The binder covers a mostly helical patch of its target, a HEPN domain-containing protein from Longimicrobium sp. One helix supplies most of this surface, displaying a leucine, several small polar residues and a run of arginines, and a second helix lies alongside it.

Target sequence: MAFDPERWLDVAEICCSTIPGVSREALLRTALNRAYYAALLALKQRIEAVQGVGAVPAWRTHDAIKQAIRMGGDSFEEIRKDLETLRKAREQADYVLSTEDLQRDSVHLSVTRSRRLIRNRIKALPEAEFRRLRVPRG

The binder is a 117-residue nanobody with this starting sequence: EVQLVESGGGLVQPGGSLRLSCAASGGTISEDVMGWFRQAPGKEREFVAAIDPSDSTTAYADSVKGRFTISADNSKNTAYLQMNSLKPEDTAVYYCAKEDTDAKIDWGQGTLVTVSS

This is the structural model for those sequences.
Amino acid sequence: MAFDPERWLDVAEICCSTIPGVSREALLRTALNRAYYAALLALKQRIEAVQGVGAVPAWRTHDAIKQAIRMGGDSFEEIRKDLETLRKAREQADYVLSTEDLQRDSVHLSVTRSRRLIRNRIKALPEAEFRRLRVPRG
Amino acid sequence: EVQLVESGGGLVQPGGSLRLSCAASGGTISEDVMGWFRQAPGKEREFVAAIDPSDSTTAYADSVKGRFTISADNSKNTAYLQMNSLKPEDTAVYYCAKEDTDAKIDWGQGTLVTVSS
Repeated sequence: MAFDPERWLDVAEICCSTIPGVSREALLRTALNRAYYAALLALKQRIEAVQGVGAVPAWRTHDAIKQAIRMGGDSFEEIRKDLETLRKAREQADYVLSTEDLQRDSVHLSVTRSRRLIRNRIKALPEAEFRRLRVPRG
Repeated sequence: EVQLVESGGGLVQPGGSLRLSCAASGGTISEDVMGWFRQAPGKEREFVAAIDPSDSTTAYADSVKGRFTISADNSKNTAYLQMNSLKPEDTAVYYCAKEDTDAKIDWGQGTLVTVSS
């Protein structure tokens, strides 16, 4: 049995709470990170379920999936939009150390976006759409 | 320019109900995530509820689950917060928020809810 990437959203939701002894900002940045990766890995899981384990190269997972769904046509349009929104929030959380640039309240909205993306778009899209994707090799 | 206008706040006794509205203009809500936040005096703003209007996916803070319901009406470009079984600790200024596809947040001006025993 493979790990279910949607479980990363359970972690993201916990990080939206206060945890004694842990920086509130670090938790919120972690929630944004997990919201993005949950969606990214849900896409990887769908692709590899039909194209085989290793079809998405581990060392370039972000880039390979982005390129594949860019070329996936209209069926992936809403997935591309949501994933890009999550990626932008994650990049701010991961790399921008200025506290003033972090929109802390957006974390809850981003986690909501990620759960919708996984449940209603990535998991709802027909298997054939993932089978036809061209995943770049290395 | 996106504008969010909240309405429906007021004074209510414990156990009562209120319905807040957040009307959006200058952009549609159907591709965004809508949320309600609140800020009590002397406290940080805290998350209350969120909805994705495109498919009605929702999220709630633990303190309001079972009592509050967020909804959206895409035809009216409006999000709602139905607040039931109100408690004094729900007293706060309630803010509507909208996250766009660039992860940018737009905020309303807030509407005061007072739950007074």

All structures and outcomes here are computational predictions, and none comes from an experiment. Residues are numbered sequentially along each chain, not by an antibody scheme. Each trial makes a mutation in the binder and is compared with the parent sequence, meaning the best design so far.

## Trial 1: position 35

The mutation is G to I at position 35, in CDR1, where the glycine only grazes target L109. It likely disfavors complex formation, and by a wide margin. The variant has no reliably modelled placement on the target. Glycine has no side chain, so a reasonable inference is that isoleucine takes up space that L109 needs.

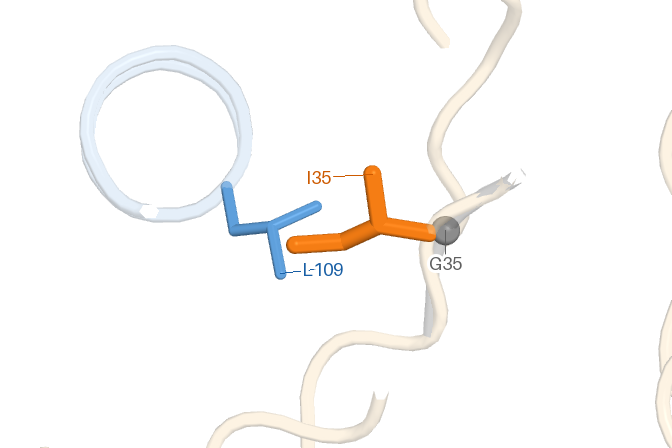
G to I at position 35, overlaid on the parent's pose near target L109, with the old residue gray, the new one orange and the target blue. These views use one predicted model apiece and draw its polar contacts as dashes; some don't hold up in repeat predictions, and the text doesn't count them.

## Trial 2: position 101

In CDR3, T to L at position 101 replaces a residue that makes a backbone hydrogen bond with target T85. Following this mutation, the binder is predicted to bind about as strongly as before, and the parent sequence stays. Leucine keeps that bond and rests against target K81. Elsewhere, binder E44 gains a salt bridge to target R104 while binder I105 loses hold of target Q103, changes that may offset each other.

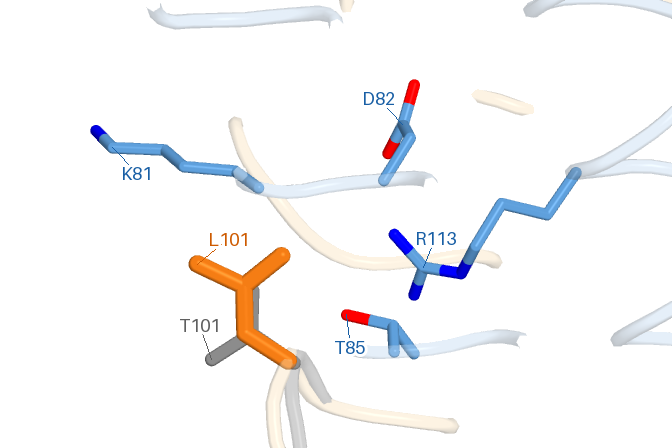
T to L at position 101, with target K81, D82, T85 and R113.

## Trial 3: position 33

V to L at position 33 lengthens a CDR1 side chain nestled against target L109, T112 and R113. The variant is expected to associate far less readily than the parent sequence. No trustworthy bound structure emerges. Valine probably fits so closely against the helix that even one more carbon is hard to accommodate.

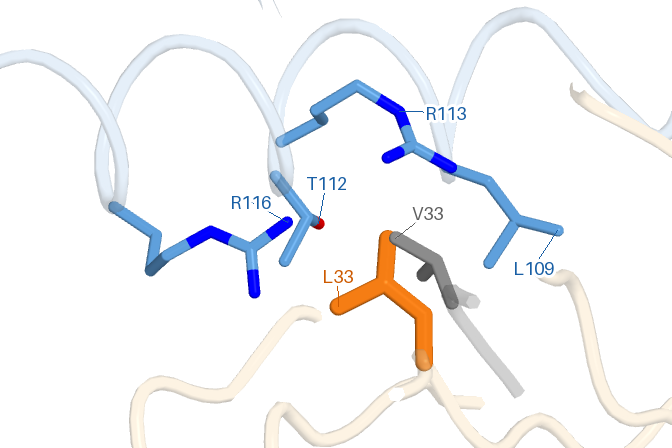
V to L at position 33, with target L109, T112, R113 and R116.

## Trial 4: position 104

K to R at position 104 alters a CDR3 residue that just brushes target Q103. The predicted effect on binding is about neutral, and lysine stays. Arginine makes the same glancing contact, as might be expected of another long, positive side chain. Binder I105 loses its packing against Q103, and binder E31 comes near the like-charged target E78, at no evident cost.

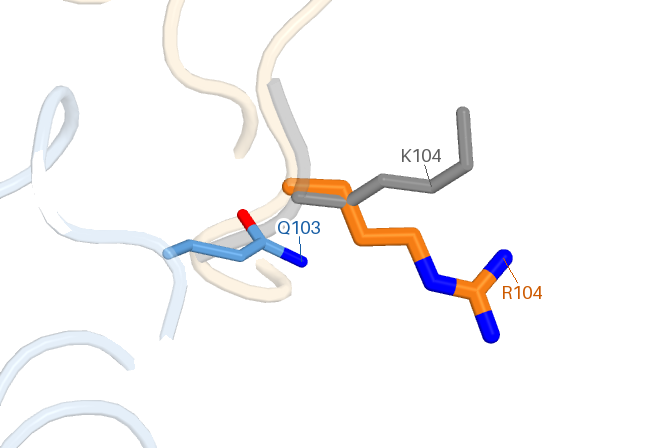
K to R at position 104, with target Q103.

## Trial 5: position 102

D to E at position 102 extends the CDR3 acid that forms a salt bridge with target K88. Predicted affinity stays about the same, so the mutation is not kept. Glutamate preserves the bridge and adds some packing against the lysine, which is presumably flexible enough to meet either acid.

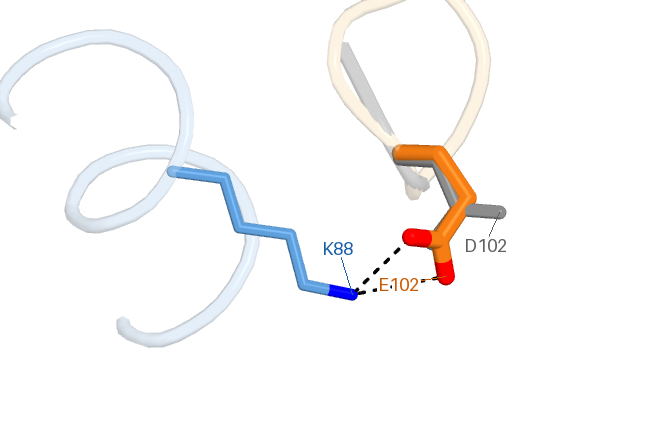
D to E at position 102, with target K88.

## Trial 6: position 104

K to Y at position 104 puts an aromatic ring where lysine lightly touches target Q103. This likely disfavors complex formation. The variant cannot be placed with confidence, and the lysine's slight contact does not explain the loss. Since arginine is tolerated, positive charge or flexibility may matter to the loop itself.

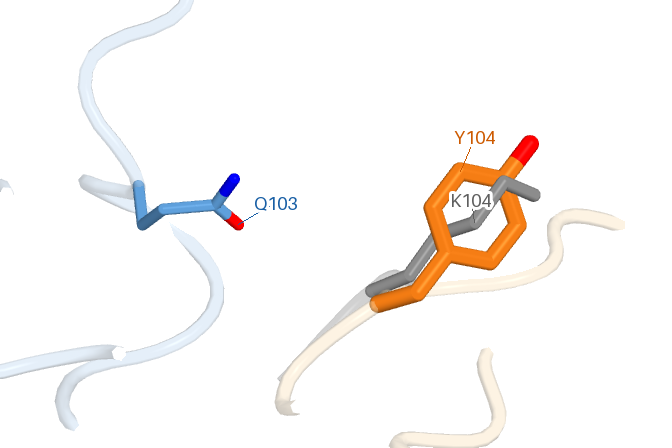
K to Y at position 104, with target Q103.

## Trial 7: position 56

S to D at position 56 adds a negative charge to CDR2, at a serine with no consistent target contact. Afterward the binder is modelled to bind about as strongly as before, and serine stays. Aspartate finds no partner either, which suggests that an acid needs a positive group within reach to help. Elsewhere, target Q103 trades a hydrogen bond with binder I105 for one with binder W107, and binder S54 loses its bond to target R121.

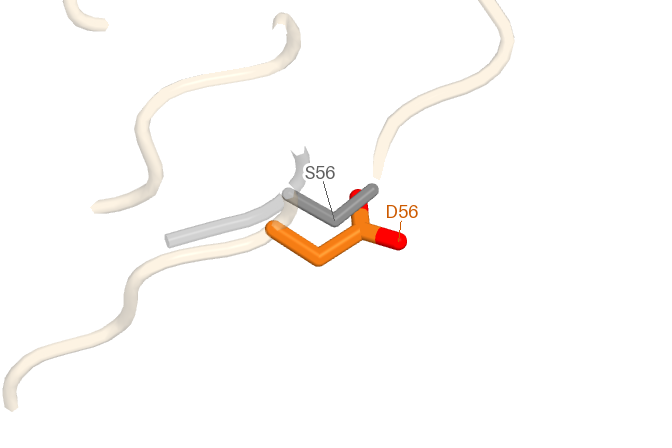
S to D at position 56, with no target residue near enough to draw.

## Trial 8: position 52

D to Y at position 52 replaces a CDR2 aspartate that lies against target R116 and forms a salt bridge with it. This variant is predicted to associate less readily than the parent sequence. Its bound arrangement is uncertain, but tyrosine cannot supply the charge pairing, and its ring may also crowd the arginine.

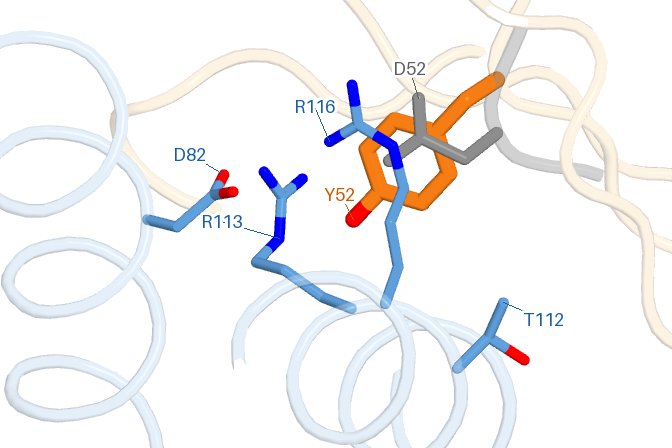
D to Y at position 52, with target D82, T112, R113 and R116.

## Trial 9: position 99

E to V at position 99 changes a well-connected CDR3 residue. The glutamate leans on target L109, hydrogen bonds to target S110, and engages target R113 through both a salt bridge and a backbone hydrogen bond. The computed effect on binding is strongly negative, with no convincing model of the complex. A short, branched valine probably cannot reach across the helix surface as glutamate does.

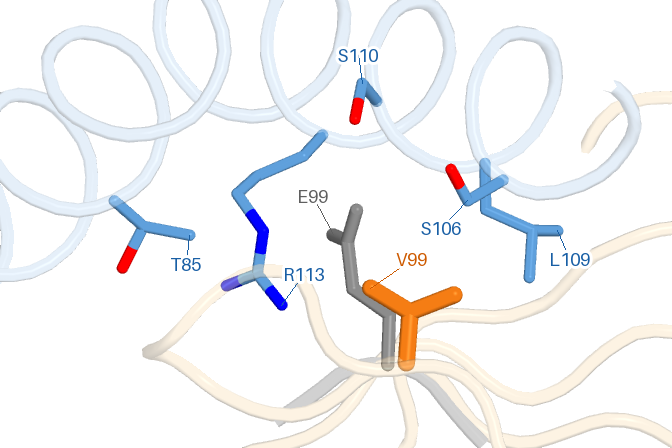
E to V at position 99, with target T85, S106, L109, S110 and R113.

## Trial 10: position 101

T to Y at position 101 places a large ring at the site of the backbone hydrogen bond to target T85. Predicted affinity is essentially unchanged, and threonine stays. Tyrosine retains the bond, lies against target K81 and D82, and hydrogen bonds to target R121. However, binder E31, E99 and I105 lose polar links to target K81, S110 and Q103, respectively. New contacts at one residue can apparently be cancelled by losses at others.

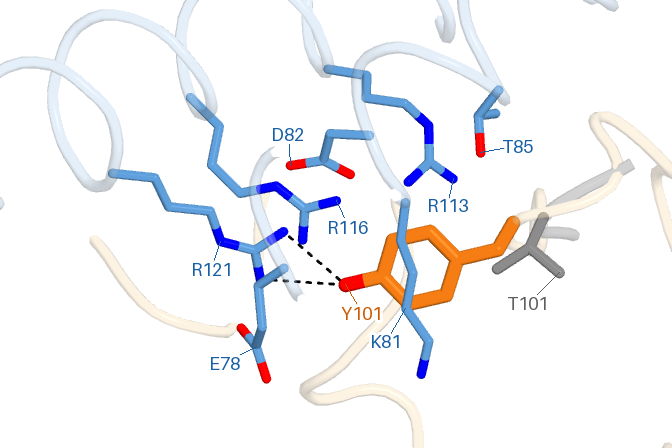
T to Y at position 101, with target residues including K81, D82, T85 and R121.

## Trial 11: position 105

I to Y at position 105 enlarges a CDR3 residue that sits against target Q103 and S106 and makes a backbone hydrogen bond to Q103. The mutation likely disfavors complex formation. There is no dependable structure from which to read new contacts, though the site plausibly suits a medium aliphatic side chain better than a long, rigid ring.

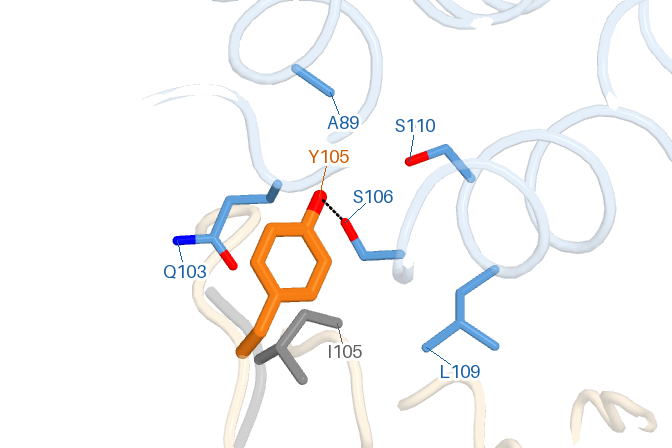
I to Y at position 105, with target A89, Q103, S106, L109 and S110.

## Trial 12: position 99

E to Y at position 99 puts an aromatic residue in place of the glutamate that touches target L109 and S110 and pairs with target R113. Following this mutation, the binder is predicted to bind more strongly, and the variant becomes the parent sequence.

Tyrosine spreads over target S106, L109 and S110, keeping the hydrogen bond to S110 and the backbone bond to R113. Binder I105 also gains packing against target D105. The salt bridge to R113 is gone, as are contacts from binder E31, S54 and A103 to target K81, R121 and A89, respectively. Broad packing with a polar tip seems to outweigh these losses, whereas valine gives up the same charge and offers neither.

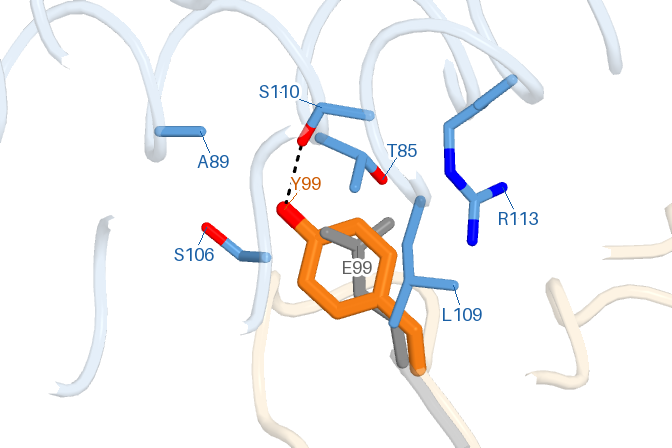
E to Y at position 99, with target T85, A89, S106, L109, S110 and R113.

## Trial 13: position 57

T to E at position 57 introduces an acid where a CDR2 threonine rests against target R116. The variant is expected to associate more readily, and it becomes the parent sequence, carrying Y99 with it.

Glutamate lies along target R115 and R116 and forms salt bridges with target R115 and R119. Binder D55 exchanges a hydrogen bond to target N120 for a salt bridge to R116, and binder E31 regains its bridge to target K81. Charge complementarity is the likely reason for the gain: unlike the aspartate tried at binder position 56, this acid reaches the arginines.

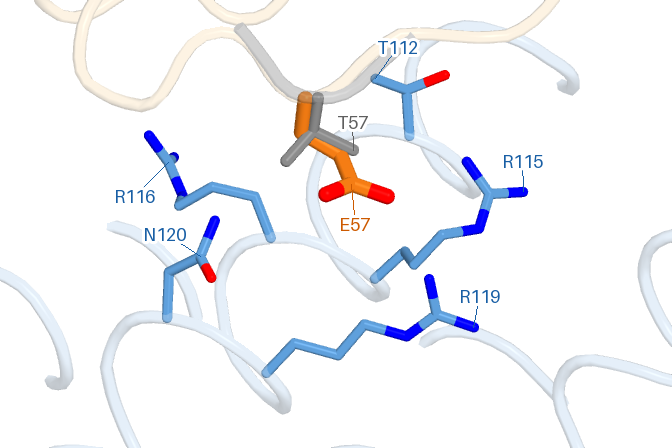
T to E at position 57, with target T112, R115, R116, R119 and N120.

## Trial 14: position 55

D to Q at position 55 removes the charge from a CDR2 residue that contacts target R116 and N120 and forms a salt bridge with R116. The predicted effect on binding is positive, so Q55 joins E57 and Y99 in the parent sequence.

Glutamine itself has no lasting contact with the target. Instead, binder P53 now settles against R116 and binder S56 hydrogen bonds to N120, while binder S54 and D100 lose hydrogen bonds to target R116 and R113. The benefit appears indirect. With binder D52 and E57 close by, dropping an acid may ease repulsion within the loop and let it sit better.

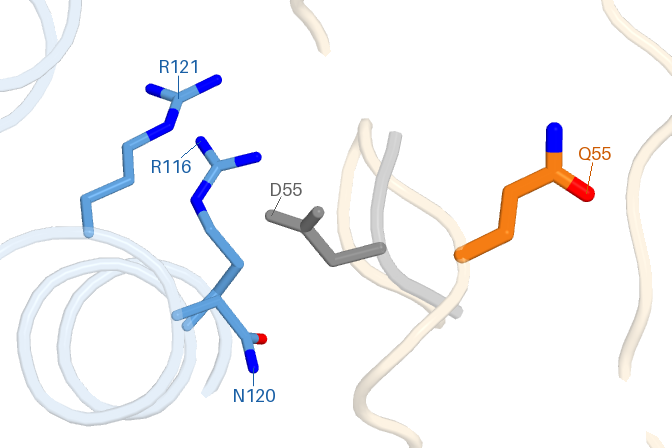
D to Q at position 55, with target R116, N120 and R121.

## Trial 15: position 105

I to L at position 105 moves the branch point of a side chain that now touches target D105, S106 and L109. Predicted affinity holds roughly level, and isoleucine stays. Leucine keeps the first two contacts, loses L109 and makes a backbone hydrogen bond to target Q103. Alongside the earlier tyrosine result here, this suggests that size matters more than exact branching.

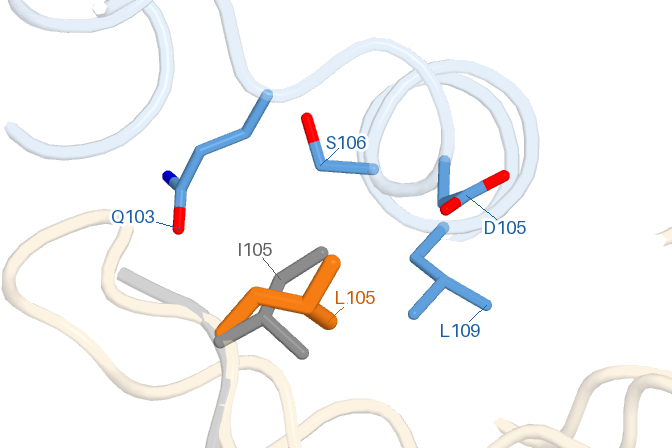
I to L at position 105, with target Q103, D105, S106 and L109.

## Trial 16: position 54

S to P at position 54 changes a CDR2 serine that has only marginal contact with target R116. This likely disfavors complex formation. Proline is just as marginal, but the neighboring binder P53 loses its packing against R116. Two consecutive prolines restrict the backbone and may hold the loop in a less suitable shape.

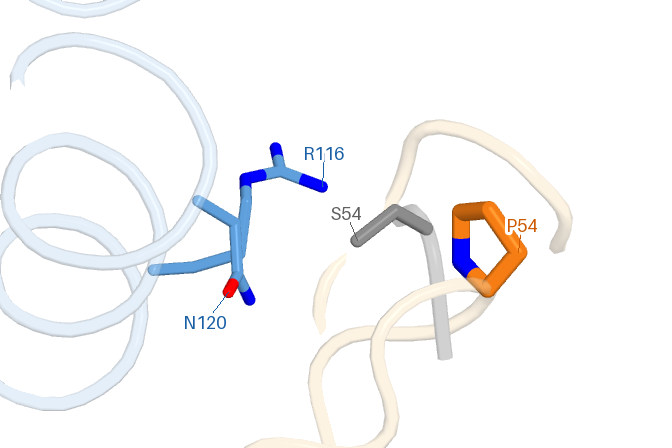
S to P at position 54, with target R116 and N120.

## Trial 17: position 99

Y to R at position 99 replaces the ring covering target S106, L109 and S110 with a flexible, positive side chain. With this mutation, the binder is predicted to bind far more weakly. Arginine hydrogen bonds to S106 and S110, touches L109 and keeps the backbone bond to target R113, and binder S54 regains a bond to target R116. Yet binder I105 loses its packing against target D105 and L109. The added hydrogen bonds probably cannot make up for poorer packing and a positive charge close to R113.

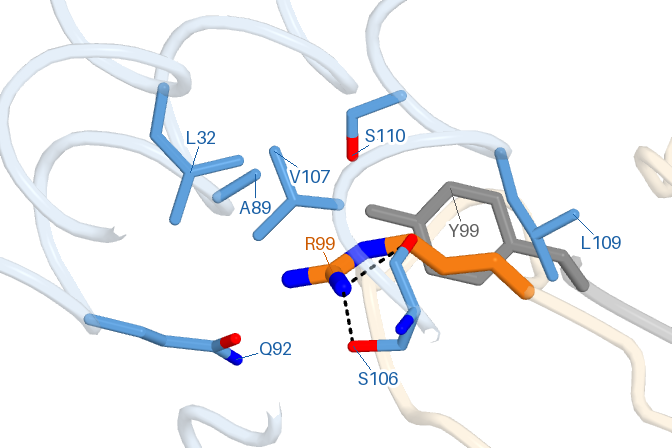
Y to R at position 99, with target residues including A89, S106, L109 and S110.

## Trial 18: position 99

Y to F at position 99 removes only the hydroxyl from the ring lying on target S106, L109 and S110. The variant is computed to associate less readily than the parent sequence, so tyrosine stays. Phenylalanine keeps this packing and the backbone bond to target R113, and also touches target T85, while binder E44 gains a salt bridge to target R24.

These contacts do not explain the loss. The hydroxyl may suit the polar surroundings, but the hydrogen bond to S110 seen when tyrosine first enters is not a steady feature of the current parent sequence.

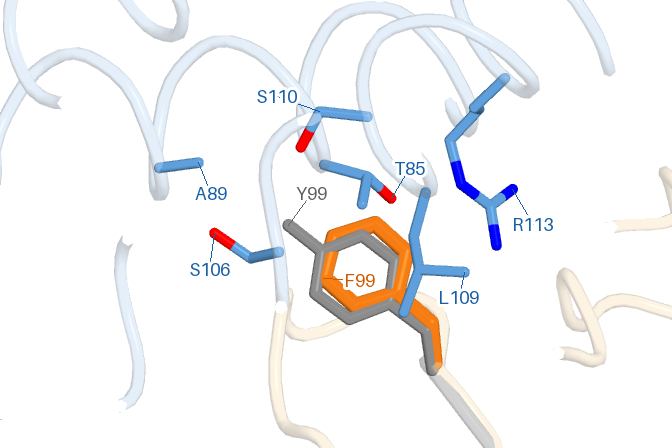
Y to F at position 99, with target T85, A89, S106, L109, S110 and R113.

## The design and its interface

The best design overall comes from trial 14 and combines E to Y at position 99, T to E at position 57 and D to Q at position 55. Its predicted binding is far better than that of the starting design, and its interface is modelled with confidence.

Final sequence: EVQLVESGGGLVQPGGSLRLSCAASGGTISEDVMGWFRQAPGKEREFVAAIDPSQSETAYADSVKGRFTISADNSKNTAYLQMNSLKPEDTAVYYCAKYDTDAKIDWGQGTLVTVSS

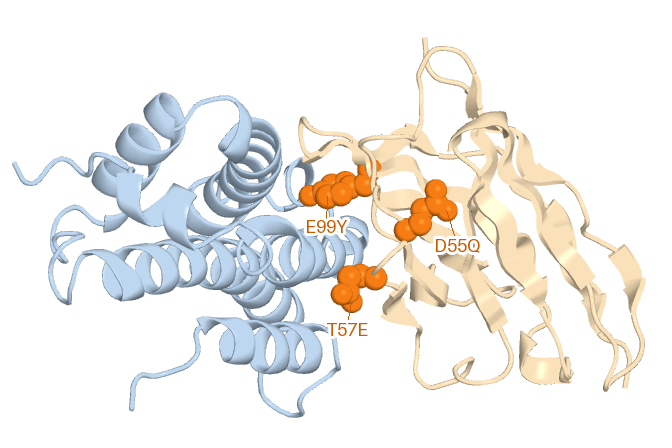
The whole final complex, with the target pale blue, the binder pale orange and the mutated binder side chains Q55, E57 and Y99 as orange spheres.

Around target L109 and T112, the predictions favor a close fit from compact binder residues: valine at 33, glycine at 35, and isoleucine or leucine at 105. Tyrosine is the best residue tried at binder position 99, where it covers target S106, L109 and S110. The binder's framework also contributes, with F37, E44, R45, F47, A50 and W107 meeting the target helix from R104 to T112, although no trial tests them.

Against the target's arginines, the predictions favor acids that reach a partner, with binder D52 paired to target R116 and binder E57 to target R119. Between them, neutral glutamine is preferred to aspartate at 55. Toward the second helix there is more freedom: binder position 102 accepts either acid opposite target K88, and position 101 keeps its backbone bond to target T85 with every side chain tried.

The changes to avoid in the binder, by these predictions, are added bulk at 33 or 35, tyrosine at 52, 104 or 105, proline at 54, and valine, arginine or, less severely, phenylalanine at 99.